# Editing a nanobody against a methyltransferase-related protein

The target is the methylated-DNA-protein-cysteine methyltransferase related protein from Desulfobulbales.

Target sequence: MTSFTSQAITLIRAIPAGTVTTYGAISTAAGNHRGARQIARLLAGSSEALRLPWHRVVNKDGIIPPRLSMGHIEQRRLLTAEGVEVSADGRIDLSRFFWLPGDPSRPSAT

Starting nanobody (numbered sequentially, not by an antibody scheme): EVQLVESGGGVVQPGGSLRLSCAASGFTISDYATYWYRQAAGIERELIASISPNGGTNYVKSVKGRFTISRDNSENTMYLQMNSLRAEDTGLYYCAKLKPGVTIGSDSLLLGLFYWGQGTLVTVSS

Computed backbone of the complex, before any changes:
Amino acid sequence: MTSFTSQAITLIRAIPAGTVTTYGAISTAAGNHRGARQIARLLAGSSEALRLPWHRVVNKDGIIPPRLSMGHIEQRRLLTAEGVEVSADGRIDLSRFFWLPGDPSRPSAT
Amino acid sequence: EVQLVESGGGVVQPGGSLRLSCAASGFTISDYATYWYRQAAGIERELIASISPNGGTNYVKSVKGRFTISRDNSENTMYLQMNSLRAEDTGLYYCAKLKPGVTIGSDSLLLGLFYWGQGTLVTVSS
């Protein structure tokens, strides 16, 4: 498991219930600002096995895009159960619900 | 229009306490994630704490256990209780709220996505 992947998993597990973050925010905090697609692949491939809160990660616009897997329906259900408002077109107001990931590899100043 | 006004900063000795306030107008504070940032001289603003609409709180490691974020919805005000203050906590403290309609990708200029207050100065000196 790469350092980027390990850090991404740590950040994803830290997303509080009732909030969302974006693929790009996670990838940047994990040390690769170009890694949003890698975050998406990680969540698609490993969320069940690692029990990740994949539903709390959305695109940069706050949208849950429709998917052939119909996973967007389950994502909406899980978010709504946590109190996140999701519009009919799958949009979440990031100004209300966004969670900014911390840098898990960087110690805070003393 | 959205306004955030910080207050409560001051000079305090190491180990001391301060309580900061962020009076909000133009939005209902309990409907939005809101944030405390701080900025030491010559460096970037850093996130230190946030509170979500459902009341969930988050802290960076350096302040966890010493700082407590809260809000009083009837006063439309967010607070930061700062205990066990250290010299490293010296800086300008801001409250923040994201602008409406923001896009947050990996290349976003994150500080430009927020409404900011003017800041309140906290000085921890022996």

All structures and binding changes here are computed predictions, not lab measurements.

## Candidate 1: Y32F/Y35V

The starting nanobody is the first template, meaning the best design so far. In its CDR1, Y32 rests against target S95 and R96, and Y35 hydrogen-bonds to the backbone of target F98. With Y32F/Y35V in place, predicted binding falls sharply. No reliable complex emerges. Valine cannot make the Y35 hydrogen bond, which is one possible cause.

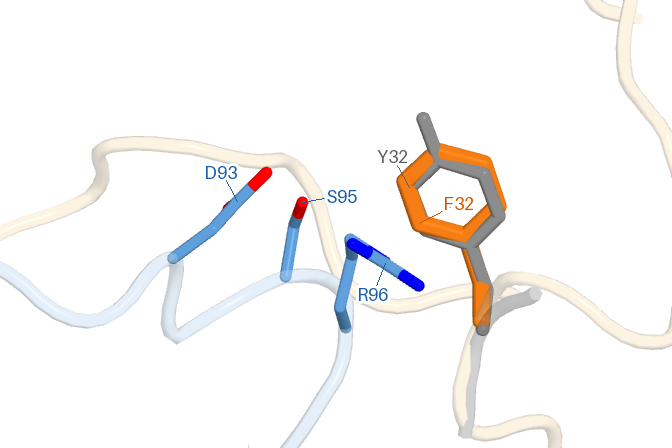
Y32F is overlaid on the template's pose near target D93, S95 and R96, with the old side chain gray, the new one orange and target residues blue. In every panel, a dashed line is a polar contact in that particular model; the text counts only contacts that most of the models share.

## Candidate 2: A33Y/K97N

Binder A33 in CDR1 shares a backbone hydrogen bond with target R96, while K97 in CDR3 grazes target S95. Here's what A33Y/K97N does to this binder: it greatly lowers predicted affinity. The binder's placement becomes uncertain. A tyrosine ring may be too bulky where the two backbones meet.

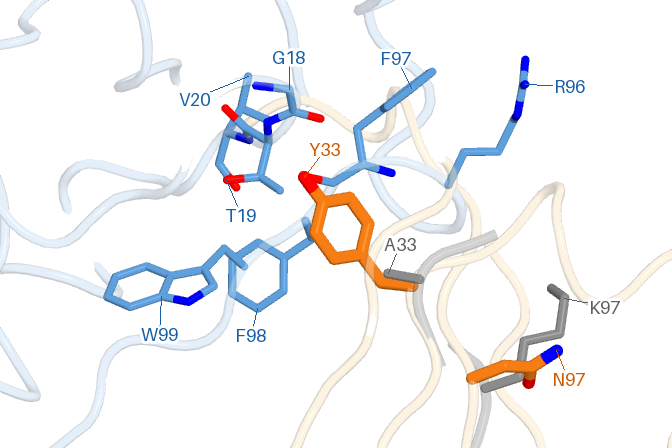
A33Y/K97N is overlaid on the template's pose near target T19, R96, F97 and F98.

## Candidate 3: Y32D/N58V/P100D

Binder Y32 contacts target S95 and R96, N58 in CDR2 lies against target W99, and P100 in CDR3 brushes target S95. The binder carrying Y32D/N58V/P100D is predicted to underperform the template by a wide margin. Its contacts cannot be assigned, but losing an aromatic ring and a loop-stiffening proline could both be costly.

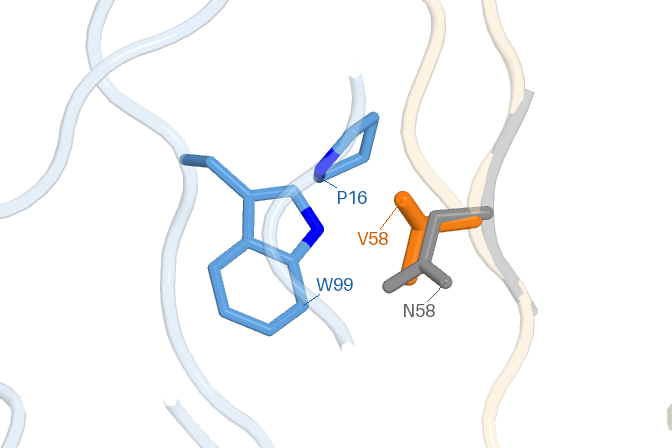
N58V is overlaid on the template's pose beside target P16 and W99.

## Candidate 4: S52G/T103L

S52 in CDR2 just reaches target T19. T103 in CDR3 leans on target K60 and hydrogen-bonds to target D61. Should S52G/T103L be adopted, the target is expected to be held far more weakly. The modelled arrangement is unreliable. Leucine has no hydroxyl to offer target D61, and glycine may loosen CDR2.

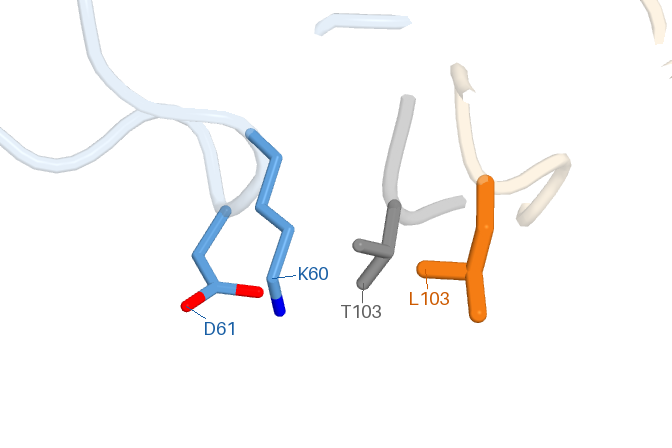
T103L is shown with target K60 and D61.

## Candidate 5: S52L/V102A/S106D

Binder S52 grazes target T19, and V102 in CDR3 skims target K60, L94 and S95. Binder S106 hydrogen-bonds through its backbone to target T28, and both touches target H33 and bonds to its backbone. S52L/V102A/S106D seems to diminish predicted affinity severely. No clear binding mode remains. A larger, charged aspartate may disturb the hydrogen bonds around binder position 106, though the other edits could contribute.

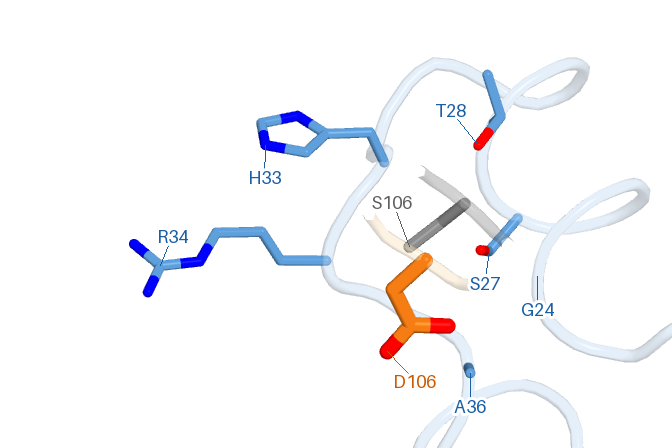
S106D is shown with target G24, T28 and H33.

## Candidate 6: P53G/L98W/G105E

P53 in CDR2 sits against target F97. In CDR3, L98 contacts target S95 and F98, and G105 lightly touches target G24 and K60. With P53G/L98W/G105E in place, computed binding drops steeply. The binder cannot be placed with confidence. Plausibly, the edits remove packing surface from CDR2 while crowding CDR3.

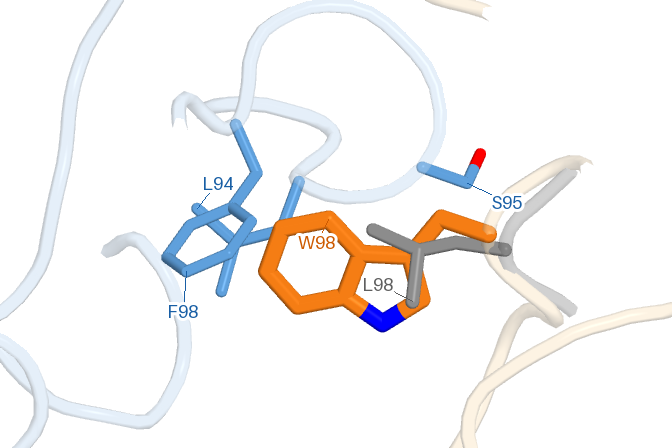
L98W is overlaid on the template's pose near target L94, S95 and F98.

## Candidate 7: Y32R/L98F/P100L

Binder Y32 and L98 both meet target S95, along with target R96 and F98 respectively. Binder P100 only brushes S95. Here's what Y32R/L98F/P100L does: it lowers modelled affinity substantially. There is no dependable structure to inspect, but the new arginine could be repelled by target R96.

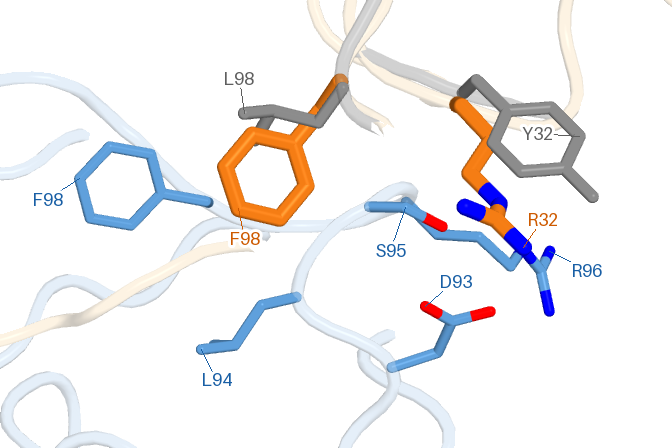
Y32R/L98F is overlaid on the template's pose near target S95, R96 and F98.

## Candidate 8: A33V/I104L

Binder A33 pairs with the backbone of target R96. I104 in CDR3 makes backbone hydrogen bonds to target T22 and K60 and nestles against target L94 and F98. The binder carrying A33V/I104L falls far short of the template in predicted binding. Although both edits are conservative, no convincing complex forms, so contacts cannot explain the loss.

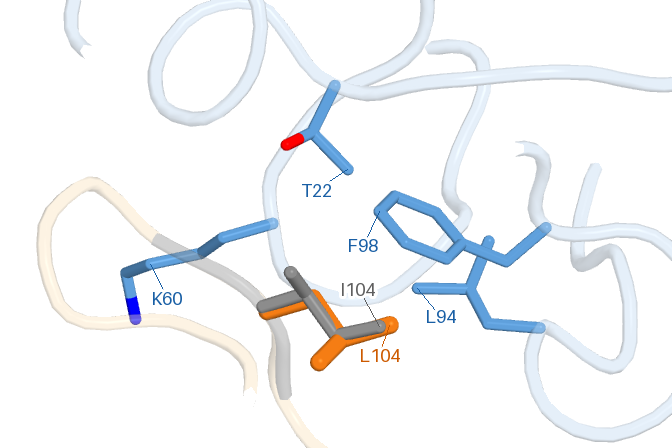
I104L is shown with target T22, K60, L94 and F98.

## Candidate 9: D31F/Y32F

The template is still the starting nanobody. In CDR1, the backbone of D31 hydrogen-bonds to target R96, and Y32 lies along target S95 and R96. Should D31F/Y32F be adopted, the target is expected to be held more tightly, so this candidate becomes the template.

Both phenylalanines keep the old contacts, which leaves the gain unexplained. The Y32 hydroxyl appears dispensable, making Y35V the likelier problem in candidate 1.

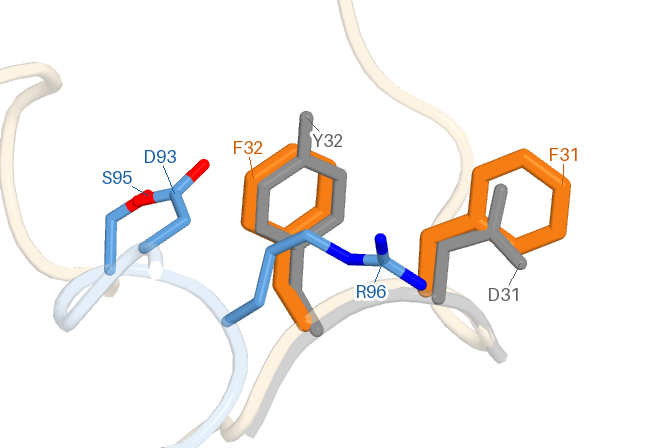
D31F/Y32F is shown with target D93, S95 and R96.

## Candidate 10: I104V/G105D

Binder I104 bonds to target T22 and K60 and touches target L94 and F98. Its neighbor G105 skims target G24, A25 and K60. I104V/G105D seems to diminish computed affinity greatly.

V104 keeps the same partners and D105 presses against target K60, but binder S106 loses its backbone hydrogen bond to target T28. A side chain at 105 may distort the loop, outweighing any attraction to the lysine, and valine offers less nonpolar surface.

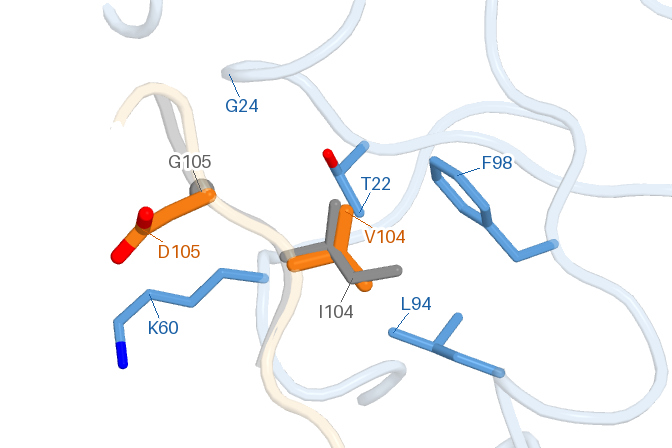
I104V/G105D is shown with target T22, G24, K60, L94 and F98.

## Candidate 11: L98D/S106V

Binder L98 rests on target S95 and F98, and binder S106 hydrogen-bonds to target T28 and H33. With L98D/S106V in place, predicted binding falls heavily. The interface is left undefined. Likely costs are a charge beside the target's F98 ring and the loss of the serine hydroxyl.

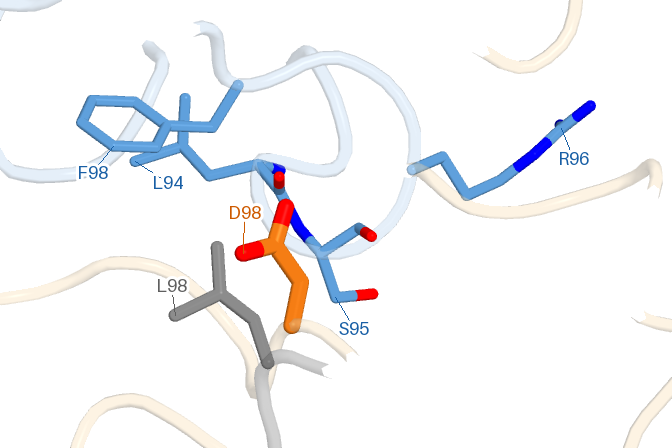
L98D is overlaid on the template's pose near target L94, S95, R96 and F98.

## Candidate 12: F32Y/Y35W/D107E

Binder F32 contacts target S95 and R96, binder Y35 bonds to the backbone of target F98, and D107 in CDR3 has no lasting target contact. Here's what F32Y/Y35W/D107E does to this binder: it raises predicted affinity. All three edits enter the template.

W35 trades the hydrogen bond for contact with target F98, W99 and L100. The restored Y32 keeps the same partners, and E107 still has no stable one. The broad indole covering a hydrophobic patch is the most plausible source of the gain, though no candidate isolates it.

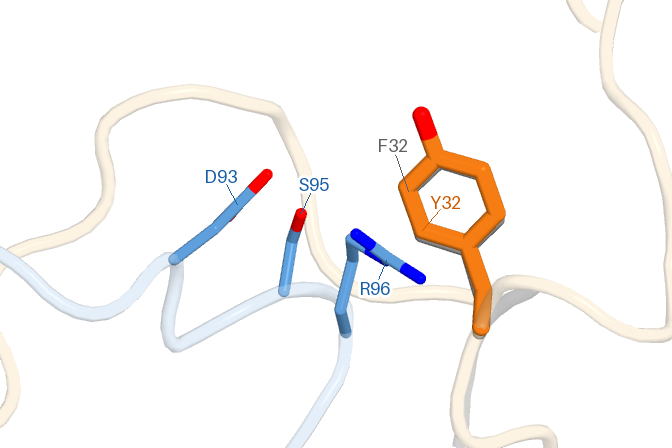
F32Y is shown with target D93, S95 and R96.

## Candidate 13: A33V/S52P

Binder A33 holds target R96 backbone to backbone, and binder S52 only grazes target T19. The binder carrying A33V/S52P outperforms the template in modelled binding and replaces it.

V33 keeps the hydrogen bond and adds packing against target R96, while P52 settles onto target T19. Compact nonpolar side chains may fill small gaps that glycine at 52 leaves open, and that leucine at 52 or tyrosine at 33 overfills. The result also shifts suspicion in candidate 8 toward I104L.

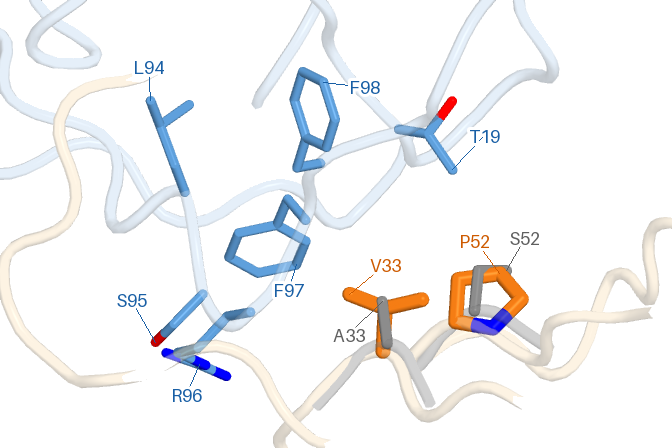
A33V/S52P is shown with target T19, R96 and F97.

## Candidate 14: N58W/I104L

Binder N58 now lightly touches target P16 and W99, while binder I104 engages target T22, K60, L94 and F98. Should N58W/I104L be adopted, the target is predicted to be held much more weakly.

W58 makes fuller contact with target P16 and W99, and L104 keeps the isoleucine's partners, but the binder shifts on the target. The contacts alone do not explain the loss. As both candidates with I104L fare poorly, the site may prefer isoleucine's branching, although tryptophan's bulk could also cause the shift.

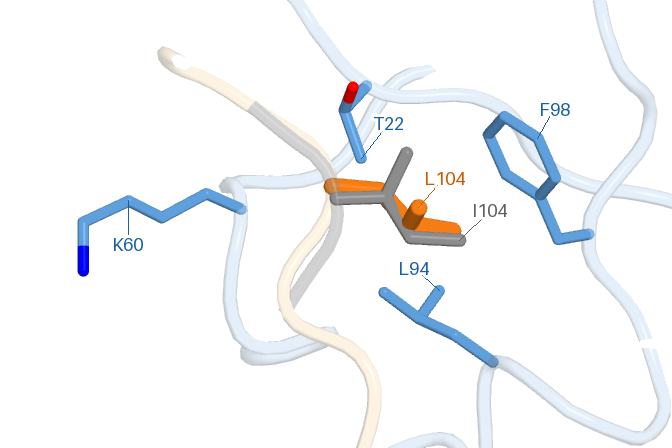
I104L is shown among target T22, K60, L94 and F98.

## Candidate 15: Y32G/Y59D/G105Y

Binder Y32 lies against target S95 and R96, and Y59 in CDR2 has no consistent target contact. Binder G105 skims target T22, G24, A25 and K60. Y32G/Y59D/G105Y seems to cut predicted affinity sharply.

G32 scarcely reaches target R96, and Y105 leans on target K60. Binder V33 and P53 lose their packing against target R96, while binder F31, V33 and V102 gain packing against target R96, F97 and L94 respectively. These gains may not offset the missing ring at 32 or the lost glycine flexibility at 105.

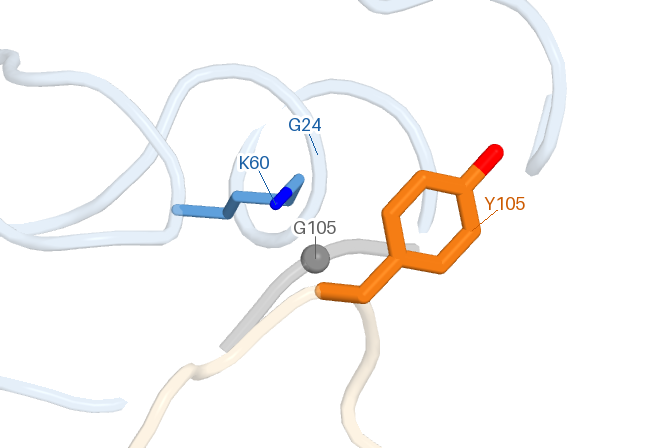
G105Y is shown with target G24 and K60.

## Candidate 16: P53L/L98T

Binder P53 sits against target R96 and F97, and binder L98 against target S95 and F98. With P53L/L98T in place, computed binding falls a long way. No trustworthy placement is found. Leucine may relax the CDR2 turn, and threonine offers less hydrophobic surface to target F98.

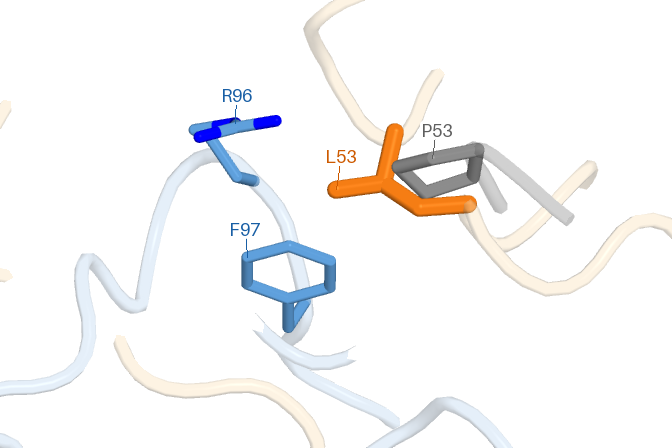
P53L is overlaid on the template's pose beside target R96 and F97.

## The resulting design

Candidate 13 is the best overall, with far better predicted binding than the starting nanobody. It carries D31F/A33V/Y35W/S52P/D107E, and its interface is modelled with confidence.

Final sequence: EVQLVESGGGVVQPGGSLRLSCAASGFTISFYVTWWYRQAAGIERELIASIPPNGGTNYVKSVKGRFTISRDNSENTMYLQMNSLRAEDTGLYYCAKLKPGVTIGSESLLLGLFYWGQGTLVTVSS

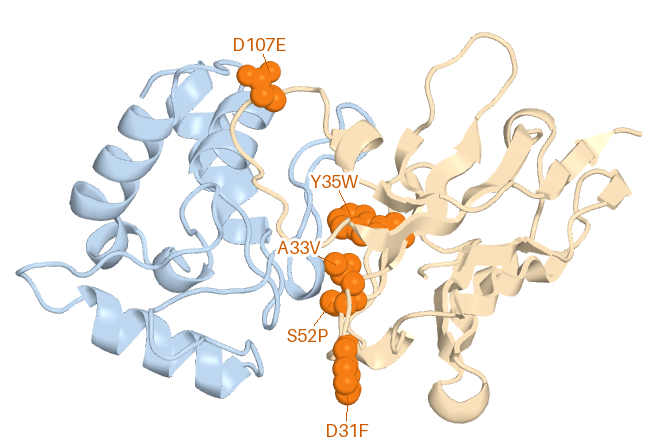
The whole final complex is shown with the target pale blue, the binder pale orange and side chains that differ from the start as orange spheres.

## What this target wants from a binder

The predictions favor aromatic and nonpolar cover along target S95 to L100. On the binder, that means tyrosine or phenylalanine at 32, valine at 33, tryptophan at 35, proline at 53 and leucine at 98, with another proline at 52 against target T19. Binder F31 bonds to target R96 through its backbone, so its side-chain preference is less clear. Among unedited binder residues, L47 and L110 contact target L100, N54 bonds to the backbone of target A17, and framework V60 and K61 meet target S105 to P107.

In CDR3, the predictions favor keeping T103, I104, G105 and S106. This stretch hydrogen-bonds to target T22, T28, H33, K60 and D61, and sets isoleucine against target L94 and F98.

They disfavor replacing that stretch, binder P53 or binder L98, removing the ring at 32 or 35, and placing large side chains at 33 or 52. Because every candidate combines edits, each single-position preference remains an inference.